# Nanobody variants against a phage head-tail adapter protein

The target was the phage head-tail adapter protein from Rhodobacterales.

Target sequence: MKIGNLRDLVTFQRRGATDDGYGNVTSGDWADIEIDDQPLTVWADMLERLGGEKLASGAQEASRAATIRVRRTDAVLDVTSSDRIAARGEYWNIRSIATVGRKGEVLEFLCEAGGPT

Starting nanobody, numbered sequentially along the chain: ELQLVESGGGLVQAGGSLTVSCAASGRTFSTRPLGWSRQAPGKERELVAGILARGRTAYADSVKGRFTISRDNAKNTLYLQMNSLKPEDTAMYYCAASIGESKGTSGSLDDAYWGQGTQVTVSG

Here is the predicted structure of the unmutated complex.
Amino acid sequence: MKIGNLRDLVTFQRRGATDDGYGNVTSGDWADIEIDDQPLTVWADMLERLGGEKLASGAQEASRAATIRVRRTDAVLDVTSSDRIAARGEYWNIRSIATVGRKGEVLEFLCEAGGPT
Amino acid sequence: ELQLVESGGGLVQAGGSLTVSCAASGRTFSTRPLGWSRQAPGKERELVAGILARGRTAYADSVKGRFTISRDNAKNTLYLQMNSLKPEDTAMYYCAASIGESKGTSGSLDDAYWGQGTQVTVSG
């Protein structure tokens, strides 16, 4: 399947690692994932879910959710759920990653807005 | 109102090169995501290249390595350099500028101003 409605430019980001001087590696600041010294910025098909998902419990407050689909490439296959996506002027946490399409040609990221305030 | 005028299209032999350009008037490009799309007869329009206000770019797989998008904010002009052209690159090429502004590392052409297009024909 060809992704024909890719209208968003998104950038994948990863936290850097910081050595604390005792051999421990801790999370650093967010930075762009780079391939060949270029940011991993790709075309994407982004669909935001308007409003929160309704729950049977009636409790409310839901983060905003979105599905971000990109063409599967080796670079994007390296992205994990500890990475994040910059899209539409916000940062989106990755909750799950699925390979989709009849030939597995698409990676689908299920995302929630609401990174650190 | 933002108006977009493409130019530079024409007939070129396979393997050749061509640059198309898009000049904006009425408003500045400088803070907008921009892009090029193309539509061949009988096919759906596809976005082939995009560039964010801060210069980040992305390309469709079919043109990656052959096409280069760039912008000149002082001239309010967007360019697409096309190298190693193939007959399947034959299409009407349209310039787009996002209606919204963005200065970050992402952007959308979901709502965009579009030009009238310039025809590129690759014989071969």

All structures, and every verdict on whether a mutation helped, hurt or preserved binding, were computed rather than measured.

## Step 1: I51R

The predicted outcome of I51R, in CDR2, was a loss of binding relative to the start. The isoleucine had only grazed target L9, and the mutant could not be placed reliably on the target. So faint a contact did not explain the loss.

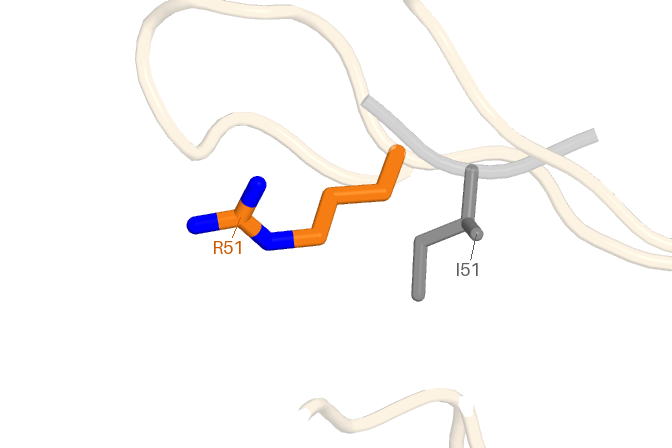
Close-up of I51R, with the old side chain gray and the new one orange; target residues, otherwise blue, were too distant to draw. Throughout, dashed lines are the polar contacts of just the one model drawn; the text goes by what most predictions agree on, which may be fewer bonds.

## Step 2: A53P and T105Y

Carrying A53P in CDR2 and T105Y in CDR3, the binder was predicted to bind worse than the start. Binder A53 had made no lasting contact, while T105 had formed a backbone hydrogen bond with target T11. The variant's position was uncertain, and neither mutation could be blamed alone.

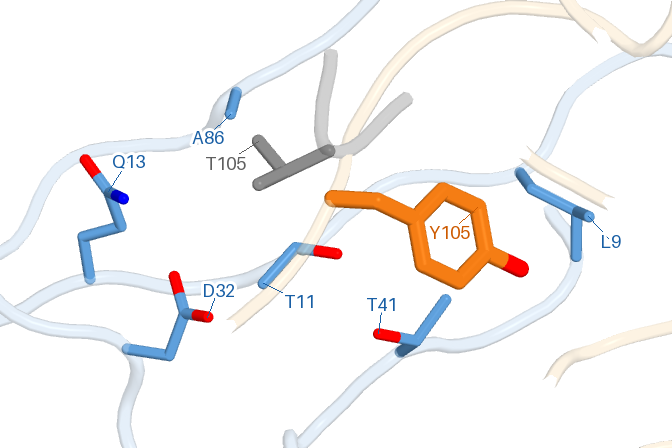
T105Y with target L9, T11, Q13, D32, T41 and A86.

## Step 3: R56S, T105G and D110A

Versus the start, R56S in CDR2 with T105G and D110A in CDR3 bound worse in the model. Binder R56 had formed a salt bridge with target D32 and rested against P39, while binder D110 had brushed target R7 and R88. No dependable arrangement emerged. Glycine may have loosened the binder backbone that bonded to target T11, but its effect was not isolated.

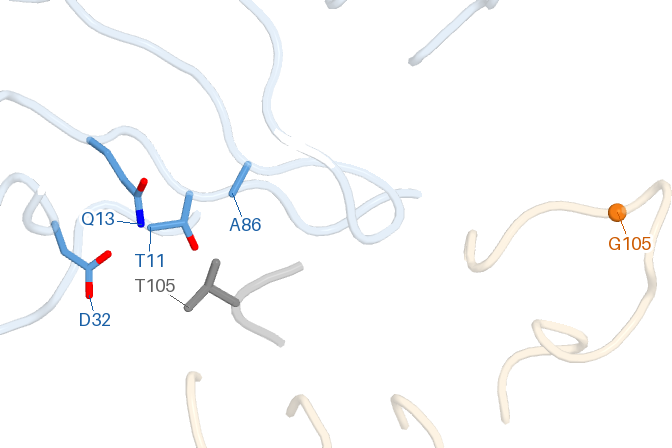
T105G, laid onto the earlier design's pose, with target T11, Q13, D32 and A86.

## Step 4: A58I, S106Y and G107N

The computed result for A58I in CDR2 with S106Y and G107N in CDR3, compared with the start, was a loss. Binder A58 had sat against target V42 and W43. Binder S106 had touched target A86 and A87 and hydrogen-bonded to the backbone of loop residues R88 and G89, while binder G107 had paired backbones with target L9. Larger side chains may have crowded these close approaches, though the variant's placement was too doubtful to tell.

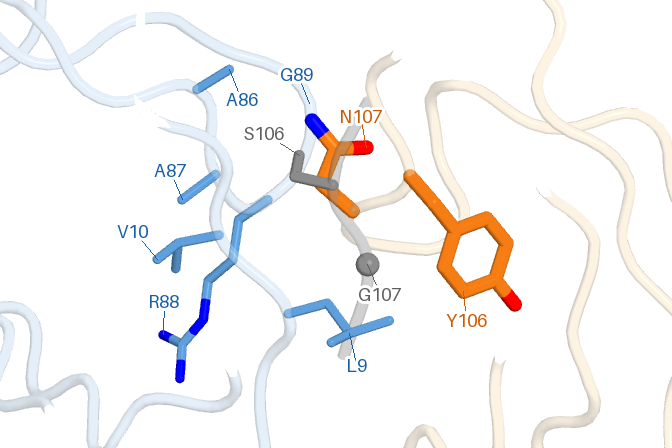
S106Y and G107N with target L9, V10 and A86 through G89.

## Step 5: S108I and L109I

The CDR3 mutations S108I and L109I led to a predicted loss of binding. Binder S108 had hydrogen-bonded to target D8, and binder L109 had paired backbones with target R7 while leaning on W43. The new contacts could not be established. Losing the serine hydroxyl, or adding branching close to the backbone, could have disturbed this stretch.

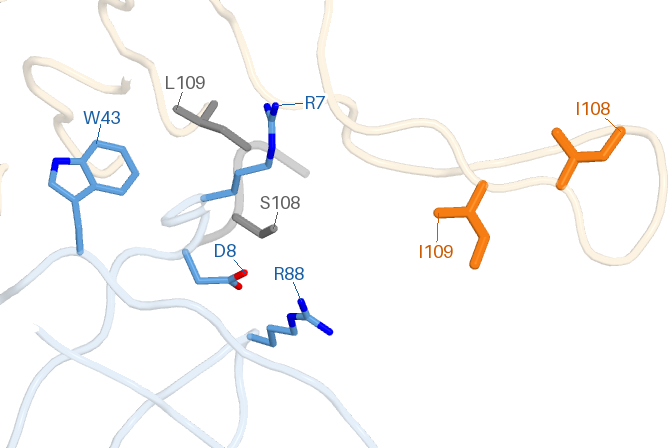
S108I and L109I, laid onto the earlier design's pose, with target R7, D8, W43 and R88.

## Step 6: T57H, A58L and G107I

With T57H and A58L in CDR2 and G107I in CDR3, the binder was expected to bind worse than the start. Binder T57 had only skimmed target T41, whereas A58 and G107 had made backbone hydrogen bonds to target strands. No trustworthy complex resulted. As in step 4, added bulk may have held the chains too far apart.

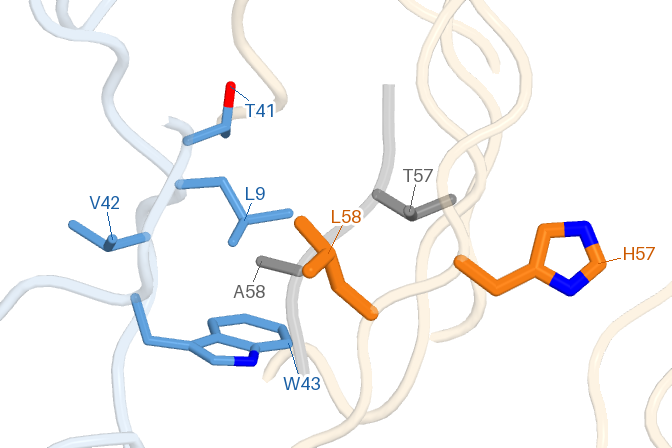
A58L and T57H with target L9, T41, V42 and W43.

## Step 7: L52S

Against the start, still the best design so far, L52S was predicted to bind worse. This CDR2 leucine had rested on target L9, and the serine variant had no well-defined position. A small polar side chain was probably a poor substitute for leucine against that hydrophobic strand residue.

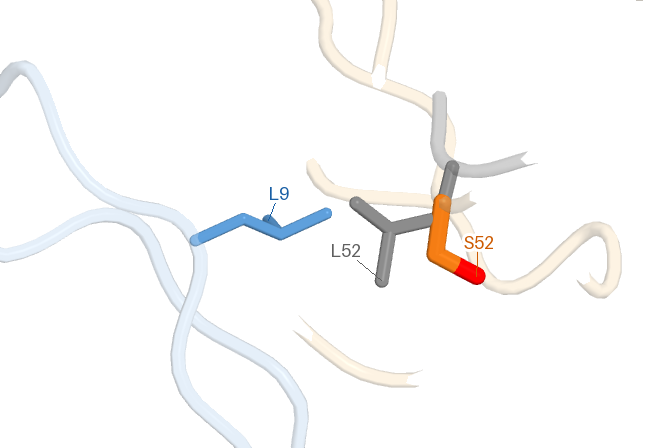
L52S with target L9.

## Step 8: Y59L

For Y59L, with the start as the comparison, the modelled outcome was a wash. Tyrosine and leucine at this CDR2 position both just grazed target W43, suggesting that the ring contributed little. The start was retained.

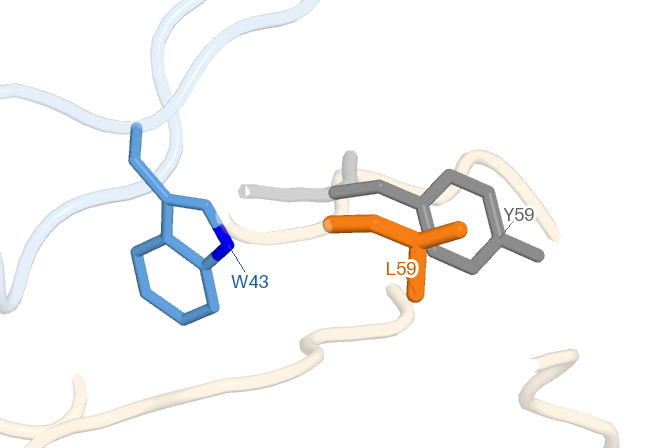
Y59L with target W43.

## Step 9: R56A and D110A

The predicted outcome of R56A with D110A was a gain in binding. Binder A56 gave up the salt bridge to target D32 but lay against P39 and T41, and binder A58 also gained contact with target T41. Binder A110 still brushed target R7 but no longer R88.

A compact nonpolar side chain may have let CDR2 settle closer, although neither mutation was tested alone. Both were carried forward in the new best design so far.

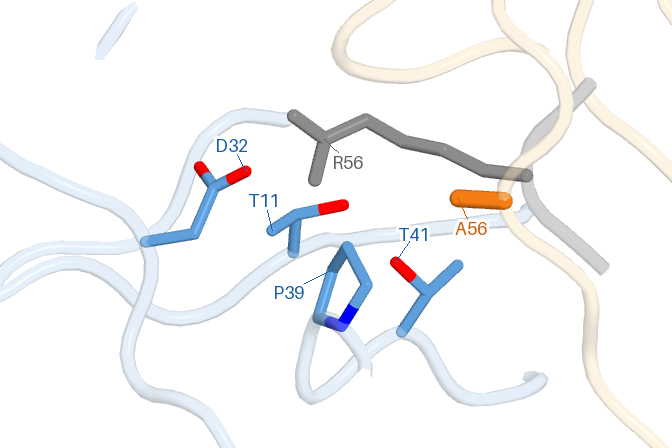
R56A with target T11, D32, P39 and T41.

## Step 10: R54N

Carrying R54N in CDR2, the binder was predicted to bind better than the best design so far. In that design, binder R54 had formed a salt bridge with target D32. The asparagine made no persistent contact, but binder T105 gained packing against target T11. An exposed salt bridge can cost as much in lost hydration and mobility as it returns, which may have applied here. R54N was kept.

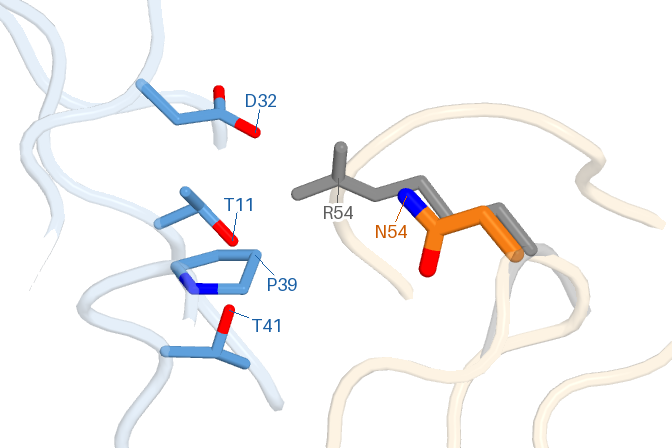
R54N with target T11, D32, P39 and T41.

## Step 11: A56S

Versus the best design so far, A56S had weaker computed binding and was dropped. Serine kept the contact with target T41 but lost the one with loop residue P39. The nonpolar proline ring probably suited alanine's methyl group better than a hydroxyl.

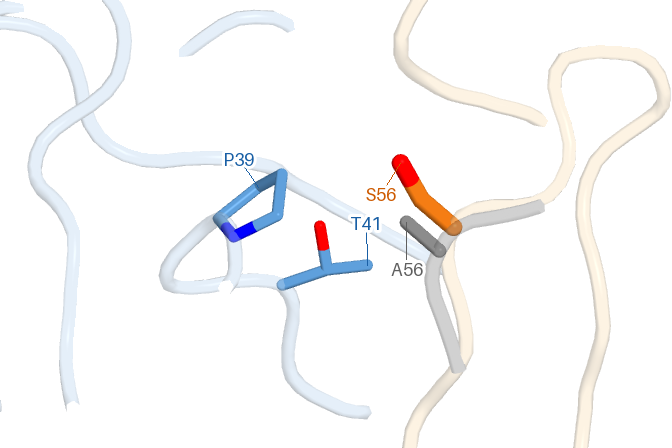
A56S with target P39 and T41.

## Step 12: T105Y

The predicted result for T105Y, set against the best design so far, was a large loss. The backbone hydrogen bond to target T11 survived, but the side chain traded packing on T11 for contact with target D32. A bulky ring pressed against a carboxylate may have shielded the charge from water without offering a hydrogen bond in return.

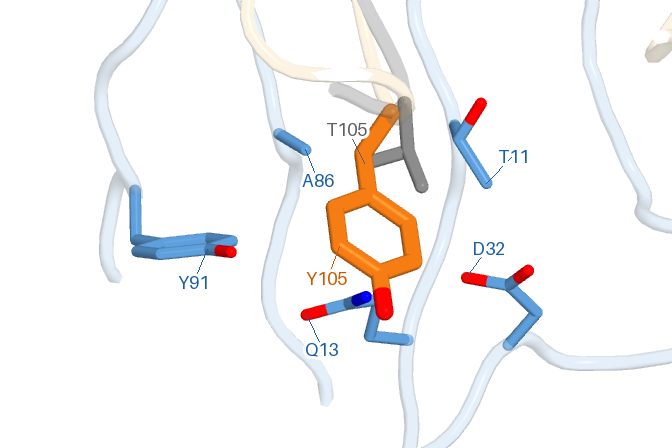
T105Y with target T11, Q13, D32, A86 and Y91.

## Step 13: L52N, A56R and G107A

Together, L52N, A56R and G107A brought a large loss of predicted binding. They altered the binder leucine that covered target L9, the alanine beside target P39 and T41, and the glycine bonded to the target backbone. The variant could not be positioned with confidence. The result agreed with steps 7 and 9 but singled out no mutation.

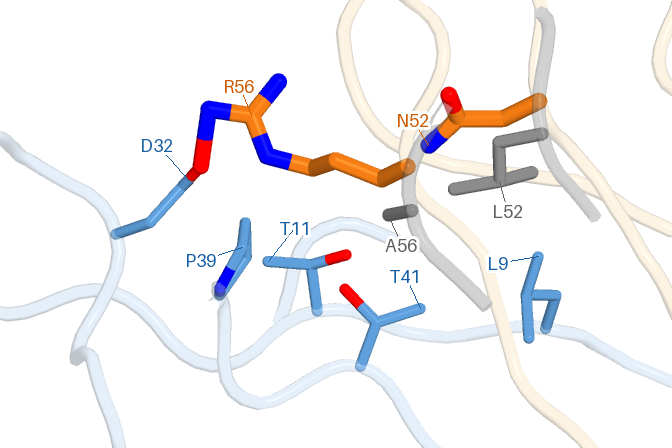
A56R and L52N with target L9, T11, D32, P39 and T41.

## Step 14: A58R and Y59F

With A58R and Y59F, the binder was expected to bind far worse than the best design so far. No reliable complex showed what became of binder A58's contacts with target V42 and W43. Since binder position 59 had tolerated leucine, the likelier cause was a long, charged arginine at this hydrophobic patch, though that remained an inference.

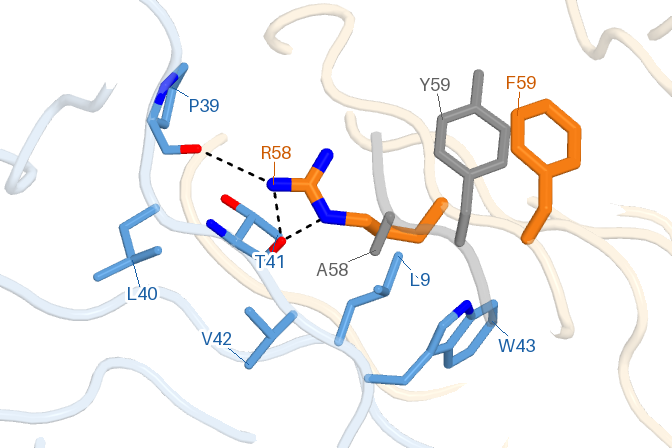
A58R and Y59F with target L9 and P39 through W43.

## Step 15: I51V

Compared with the best design so far, I51V bound about equally well in the model and was not kept. Valine, like isoleucine, only brushed target L9. Unlike the arginine of step 1, it preserved a branched hydrophobic side chain, which perhaps mattered mainly for the nanobody's own structure.

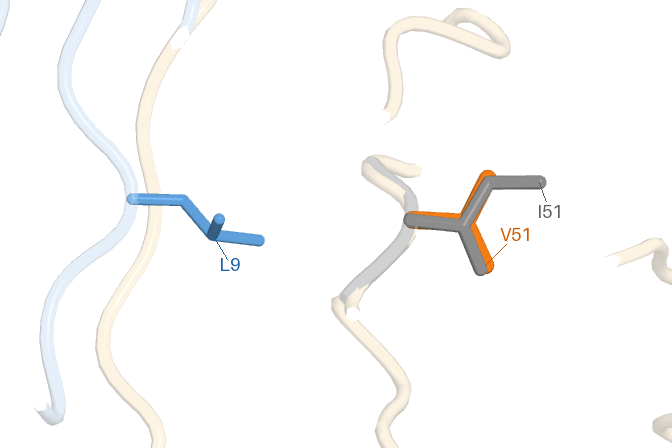
I51V with target L9.

## Step 16: P33V, I99K and T105H

The computed outcome for P33V in CDR1 with I99K and T105H in CDR3, relative to the best design so far, was a gain. Binder V33 lightly touched target L9, where proline had made no stable contact, and binder position 99 had no steady partner before or after. Binder H105 kept the backbone hydrogen bond to target T11 and exchanged packing there for a hydrogen bond to target D32. Binder K103 also came to rest on target G89.

Histidine, smaller than tyrosine, may have been better placed to donate a hydrogen bond to the carboxylate, but no single mutation could be credited. All three were kept.

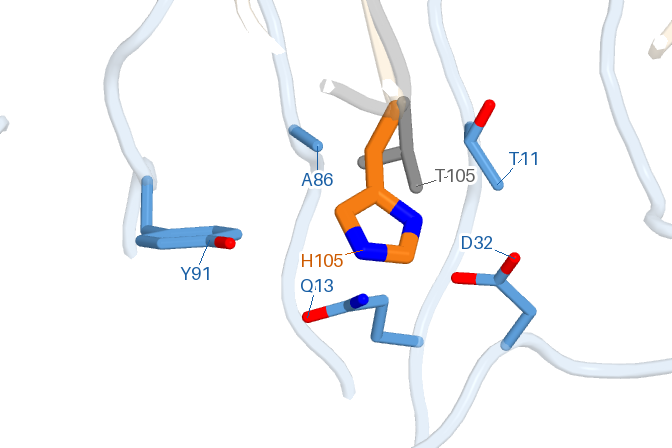
T105H with target T11, Q13, D32, A86 and Y91.

## The best design and what the target wants

The step 16 design ranked highest, with a confidently modelled interface and far better predicted binding than the start. It carried P33V, R54N, R56A, I99K, T105H and D110A.

Final sequence: ELQLVESGGGLVQAGGSLTVSCAASGRTFSTRVLGWSRQAPGKERELVAGILANGATAYADSVKGRFTISRDNAKNTLYLQMNSLKPEDTAMYYCAASKGESKGHSGSLADAYWGQGTQVTVSG

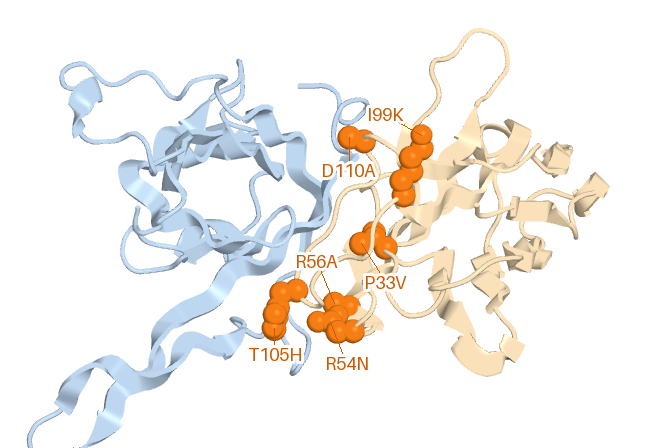
The whole final complex, with the target pale blue, the binder pale orange and side chains that differ from the start as orange spheres.

The predictions favored a CDR3 running closely along a target strand, with binder positions 105, 107 and 109 making backbone hydrogen bonds to target T11, L9 and R7. The preferred design had histidine at 105 for target D32, glycine at 107, and small hydrogen-bonding serines at 106 and 108 for the target's R88–G89 loop and D8. Much of this evidence came from combined mutations.

Elsewhere, they favored mostly nonpolar binder side chains: leucine at 52 on target L9, alanine at 56 against target P39 and T41, and alanine at 58 against target V42 and W43. Binder L109 and framework L47 also met target W43, and framework D61 formed a salt bridge with target R71, though the framework was never varied.

The predictions disfavored arginine at binder position 51, serine at 52 or 56, tyrosine at 105, and combinations that enlarged 58 or 107. Designs with a CDR2 arginine bridging to target D32 ranked below those relying on close packing and hydrogen bonds there.